Reshaping a minibinder for a Tepidibacillus phosphohydrolase

A tyrosine on a loop marks this site on a phosphohydrolase from Tepidibacillus, with a phenylalanine close by and a tryptophan on a neighbouring helix. The binder is a helical protein of 88 residues. All structures and binding outcomes here are computer predictions, not measurements.

Target: MIEKAVAELKQYFILDEKRVAYGLKVLQHAEEIAEQEQIQDEKMKQVIALTSLFSHIGIQEAEKKYRSTGGKYQELEGPPIAKEILERSGVEQDVIDRTLYIIGHQYTFNKIDGIDFQIIWEAKLLVNLEEKNLYHDPQHYPDMDRIFSTQAGKEKLKKLFNIN

Starting binder: LLERLKKQPDAEDLAEAIEELYEKLAKADREEAIKILEQIIKGLKQLAFFYAESENLDFTKEEIKEIMSEILAMIREASEAKARLEAQ

Predicted complex (target, then binder):
């Protein structure tokens, strides 16, 4: 399933390899957090993996239609695209529905409603902090740590800041 | 800070929501203030998440670092205010 989802992502973002690389980085962090948080529900693991891979799936349509990759446009455009791909890939409907909910609300205030969503949110934050180099000042570590809720996410943040 | 954050489409709505919470906080009793501070902290965390996102911002990388530092300071201040109220 994940290999097929990666292939679909690569096909959708043909000639835009950085979008594929982003999804793979989010997936790696999210699966490591989920493992350390002892997530064992198979459907929840599928949601975490698929949402991590597809979180930016709407970014090209957002740019095309609105001249912006802003979060509200990605939330608008991402779910229909992911829905089509996931349905033809044979993913169960409840996994699809949860994946689309998270993609459609990832930038919206106060919508994190489960550990699956929280894990993906923290995985994306870690990738973004890495890519923007927002981890070099150790004075910021205590305040950045407050943003994370999972112990696994906090441990990954500690490693990023090179603390201990 | 919130006035600058209104330049981004999704950040504008979030920044306005946070401002409204601070206005309500000024008039809240202890128990209500604790709940409002929880919402302010959640909103500020979402702002930090938004500005950690690397694309389609009208800010340089150095401006993003400064904005993040300011948001982190606001989270710290709100968290400390909440803790002080809880200790009463």

Each mutant is made from the best design so far, the incumbent, and compared with it. Residues numbered above 100 belong to the target, and lower numbers to the binder unless stated otherwise.

What does A48I+A52L do in helix 3? Predicted affinity is about the same. Both alanines only graze the target, whereas Ile48 rests on its Ile147 and Leu52 on its Leu125, Asn128 and Leu129. The extra hydrophobic contact brings no evident benefit, and the starting design stays.

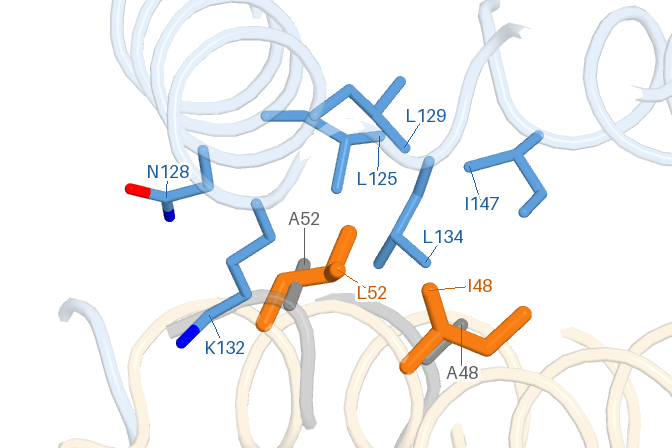
A48I+A52L near target Leu125, Asn128, Leu129 and Ile147, with old side chains gray, new ones orange and target residues blue. In every panel, a dashed line is a polar contact in that particular model; the text follows the consensus of the predictions, so the two can differ.

How does K42Q+S79A fare? The mutant is predicted to bind much as before and is not kept. Position 42 in helix 3 skims the target's Phe109 with either side chain, as position 79 in helix 4 skims Arg146. Such marginal contacts probably leave little to lose.

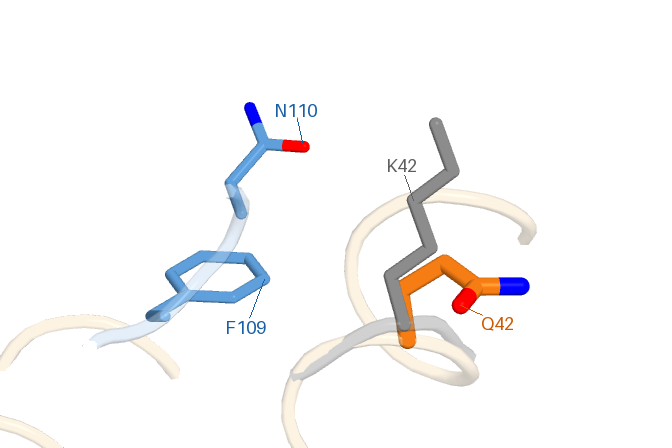
K42Q beside target Phe109 and Asn110.

What comes of A52H+L72M? Predicted affinity is far lower, and the mutant is dropped without a reliable model of its complex. Histidine puts a polar ring near the target's Leu125 and Leu129, while methionine replaces a helix 4 leucine lying against His140, Asp143 and Met144. Either could be responsible.

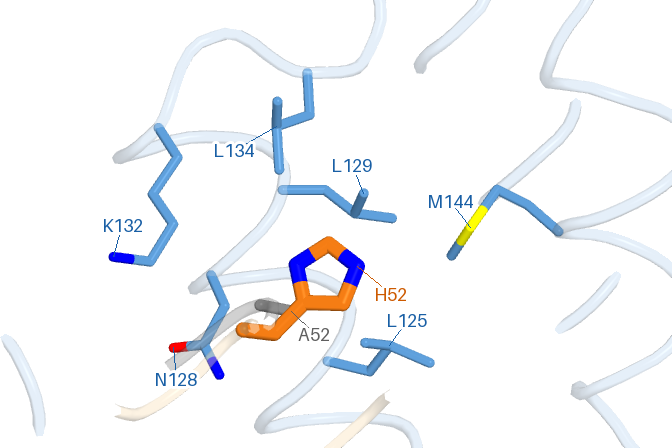
A52H among target Leu125, Asn128, Leu129 and Leu134.

And Q46S+L72H? This mutant is predicted to bind far more weakly, and its placement on the target is uncertain. Gln46, in helix 3, hydrogen-bonds to the target's Trp121 and Gln106 backbone. Serine may be too short to do so, though histidine at 72 could also be at fault. The incumbent stands.

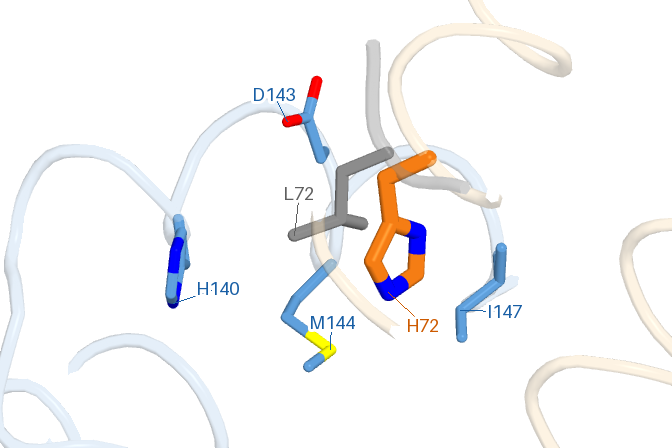
L72H beside target His140, Asp143, Met144 and Ile147.

What happens with E53R+R76Q? Predicted affinity is lower, so neither is kept. Glu53, in helix 3, hydrogen-bonds to the target's His56 and Tyr107, while arginine only leans on Tyr107. In helix 4, Gln76 gives up the salt bridge to Asp143. Both losses plausibly matter.

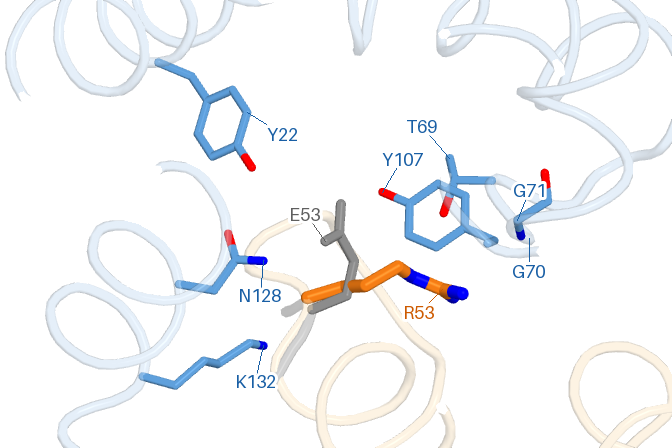
E53R near target Tyr22, Tyr107, Asn128 and Lys132.

Where does Q39N+L72F lead? The mutant is predicted to bind more weakly and is set aside. Position 39, in helix 3, remains barely in reach of the target's Phe109. Phe72 retains the leucine's partners and adds Ile147, so the contacts do not explain the decline.

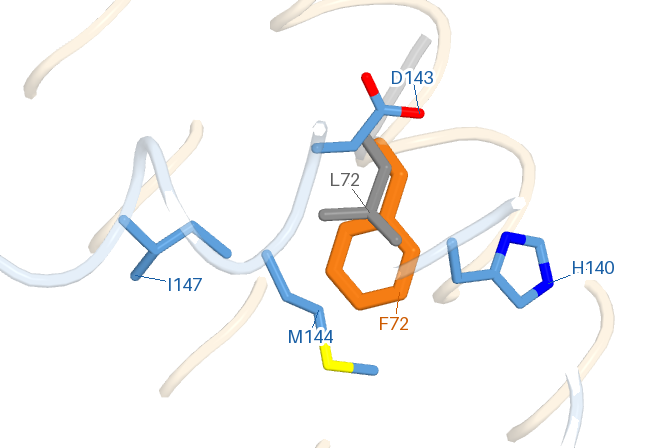
L72F beside target His140, Asp143, Met144 and Ile147.

What about F50Q+Y51F, in helix 3? Predicted affinity is higher, and this mutant becomes the incumbent. Phe50 has no lasting target contact, but Gln50 lies against Tyr107, perhaps because a flexible polar chain suits that loop. Position 51 goes from brushing Lys132 to hydrogen-bonding with it through the binder's backbone. The credit cannot be divided between the substitutions.

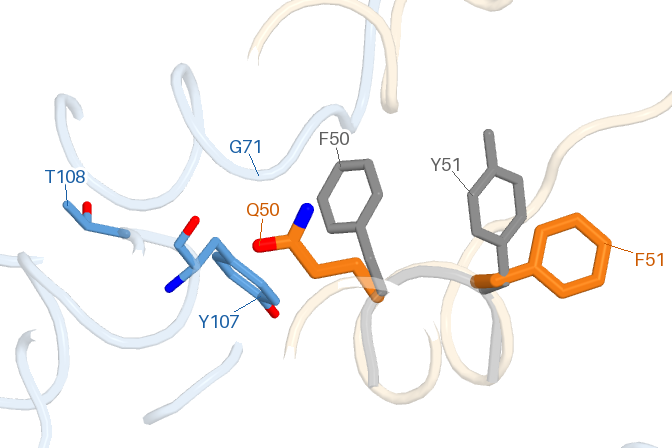
F50Q+Y51F, with target Gly71, Tyr107 and Thr108.

How does D10N+F51M compare? Predicted affinity is essentially unchanged, and the incumbent stays. Asn10, in a loop, settles against the target's Gly70, which aspartate only grazes. The backbone bonds from positions 51 and 52 to Lys132 disappear, suggesting that they are dispensable or offset by new packing.

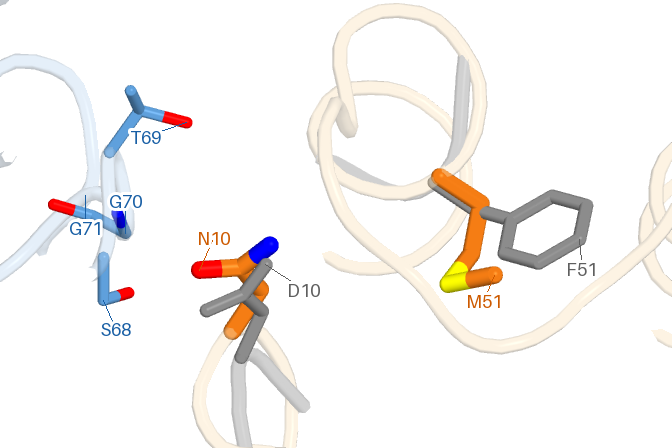
D10N+F51M, with target Ser68, Thr69, Gly70 and Gly71.

What follows from A48K+F49S? The mutant is predicted to bind far more weakly, yields no dependable complex and is discarded. Phe49, in helix 3, nestles among the target's Tyr107, Trp121, Lys124 and Leu125. Serine would probably leave a hollow there, while Lys48 brings charge near hydrophobic Ile147. Either or both could do the damage.

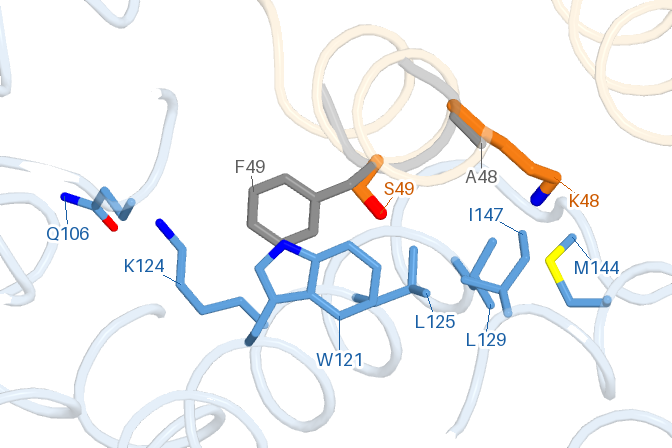
A48K+F49S laid onto the incumbent's pose, near target Trp121, Lys124, Leu125 and Ile147.

What is the effect of A17D+S54A? Predicted affinity holds level, and neither is adopted. Position 17, in helix 2, makes no steady target contact before or after. Loop position 54 bonds to Lys132 through its backbone, which alanine supplies just as serine does.

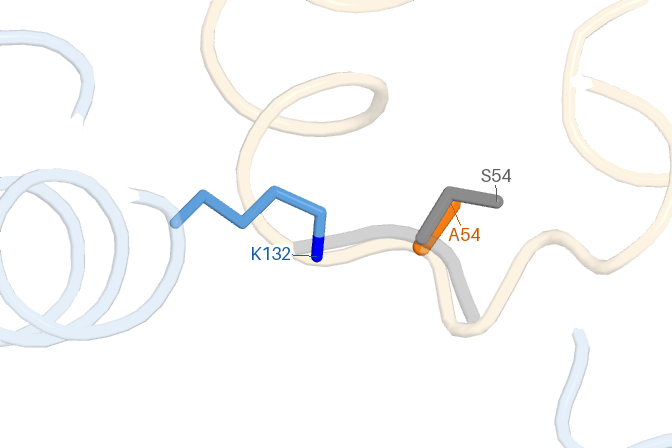
S54A beside target Lys132.

How does D10N+L72G turn out? It is predicted to bind about as tightly as the incumbent, which remains. Asn10 finds no regular partner this time. Gly72 loses the leucine's packing on the target's His140, Asp143, Met144 and Ile147. New contacts from Leu21, Ala48 and Ile64 may compensate, but a large side chain at 72 appears not to be essential.

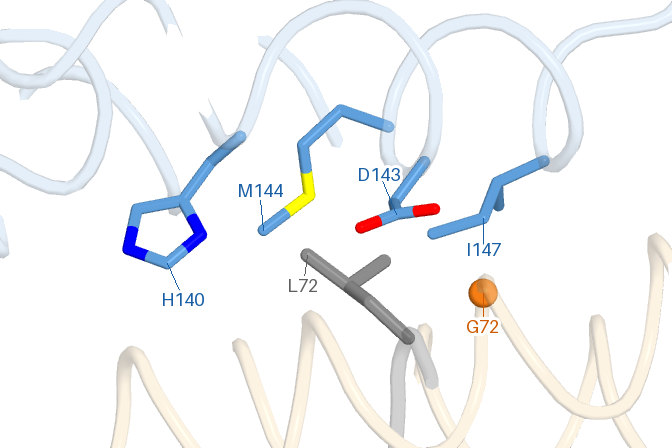
L72G beside target His140, Asp143, Met144 and Ile147.

What does Q46D+F49R bring? Predicted affinity is far lower, and the pair is rejected. Asp46 keeps the hydrogen bond to the target's Trp121 but loses the one to the Gln106 backbone. Arg49 picks up that backbone, yet abandons Tyr107 and sets its positive charge near Lys124. Repulsion and lost aromatic packing are likely costs, although the aspartate may contribute.

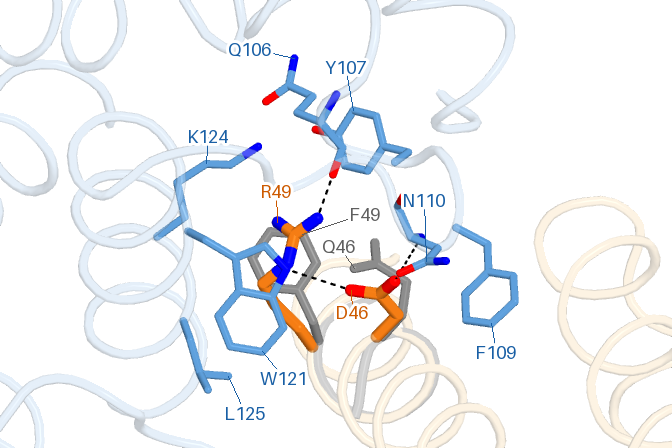
Q46D+F49R among target Gln106, Tyr107, Trp121 and Lys124.

And Q50R+E53D? The mutant is predicted to bind more tightly and takes over as incumbent. Arg50 still lies on the target's Tyr107 and now hydrogen-bonds to its backbone. Asp53 preserves the incumbent's bonds to target His56 and Tyr107 and its salt bridge to Lys124, adding bonds to target Tyr22 and Asn128. The shorter acid seems to fit this polar cluster well, though neither substitution is tested alone.

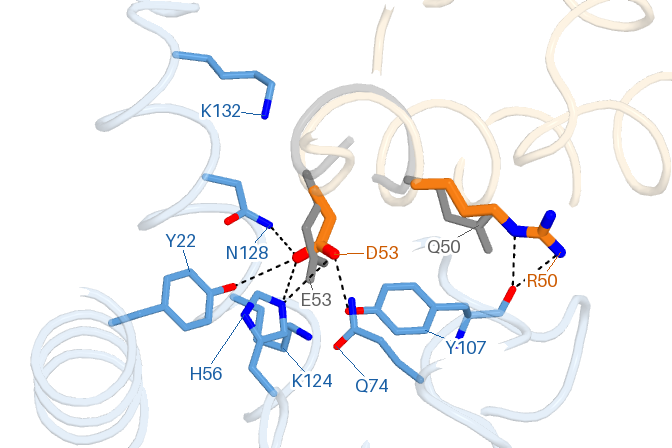
Q50R+E53D among target Tyr22, His56, Tyr107, Lys124 and Asn128.

What does Q39M+G43A do in helix 3? Predicted affinity barely moves, so the incumbent stays. Both original residues merely brush the target's Phe109. Met39 and Ala43 press against it, and Met39 also against Asn110, with no apparent reward.

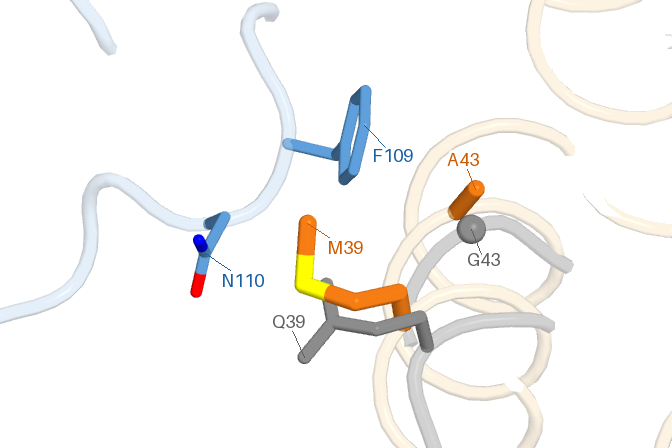
Q39M+G43A beside target Phe109 and Asn110.

How does K42R+S54A perform? Binding is predicted to be similar, and the mutant is not retained. Arg42 trades the lysine's packing on the target's Phe109 for a hydrogen bond to Asn110, perhaps an even exchange. Ala54 again preserves the backbone bond to Lys132.

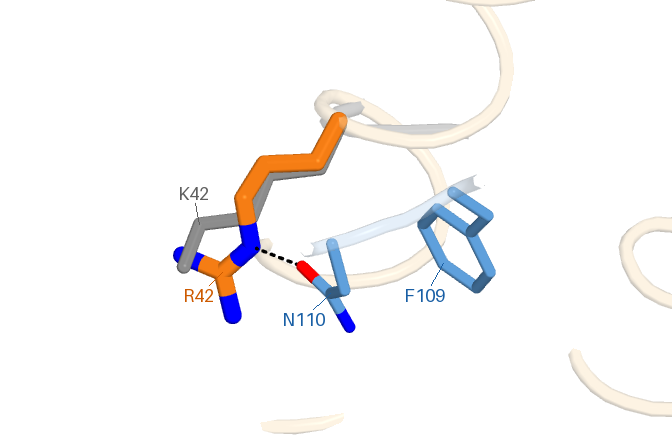
K42R beside target Phe109 and Asn110.

What results from A17D+Q39M? There is no clear change in predicted affinity, or in the incumbent. Asp17 just reaches the target's Phe109, where alanine has no steady contact, and Met39 again lies on that ring. Added contact there seems to count for little.

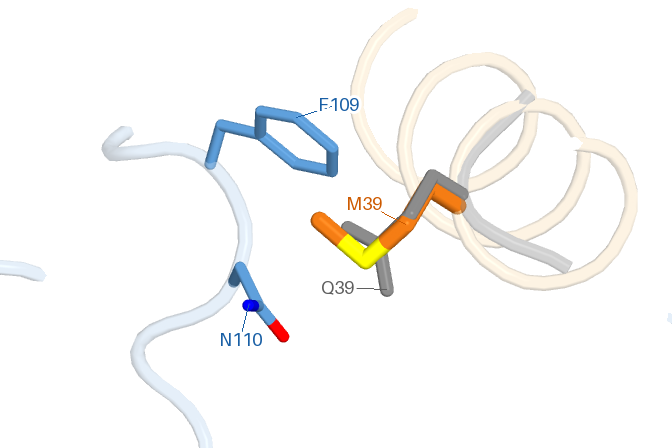
Q39M beside target Phe109 and Asn110.

What about K42R+G43A? The mutant is predicted to bind on a par with the incumbent and does not replace it. Arg42 once more leaves the target's Phe109 to bond with Asn110, while Ala43 and Gln46 gain contact with the ring. This edge of the site appears tolerant.

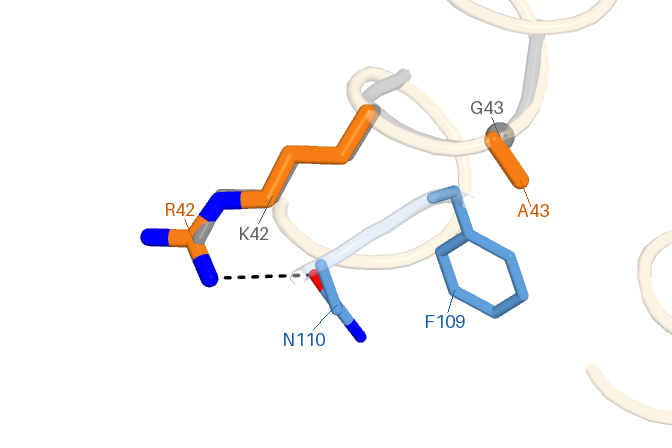
K42R+G43A beside target Phe109 and Asn110.

Which design is best overall? It differs from the start by F50R+Y51F+E53D, has higher predicted affinity and forms a confidently modelled interface.

Final binder: LLERLKKQPDAEDLAEAIEELYEKLAKADREEAIKILEQIIKGLKQLAFRFADSENLDFTKEEIKEIMSEILAMIREASEAKARLEAQ

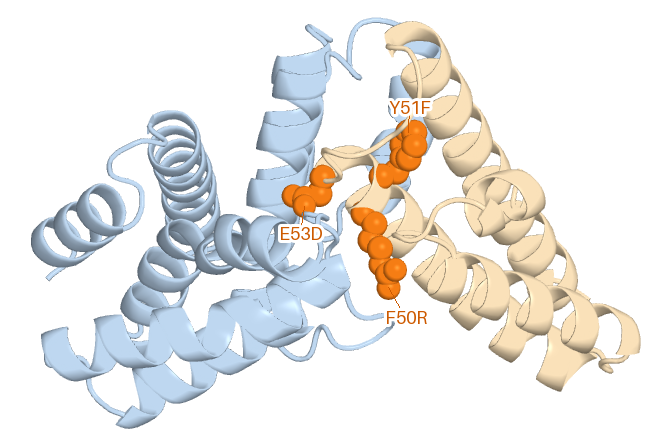
The final complex, with target pale blue, binder pale orange and side chains that differ from the start as orange spheres.

What does this target want from a binder? The predictions favor a helix 3 built around the target's Tyr107: an aromatic Phe49 against Tyr107 and Trp121, Gln46 bonding to Trp121 and the loop backbone, a long polar side chain such as arginine at 50, and a short acid at 53 beside Lys124. In helix 4 they support keeping Arg76 paired with Asp143. Leu72 packs well, although a mutant with glycine there holds level. Position 54 contributes through its backbone, and extra packing on Phe109 earns nothing evident.

The predictions argue against serine or arginine at 49, shorter side chains at 46, charge reversal at 53, lysine at 48, histidine at 52, and methionine or a ring at 72. Each comes from a paired substitution, so these are cautions rather than isolated effects.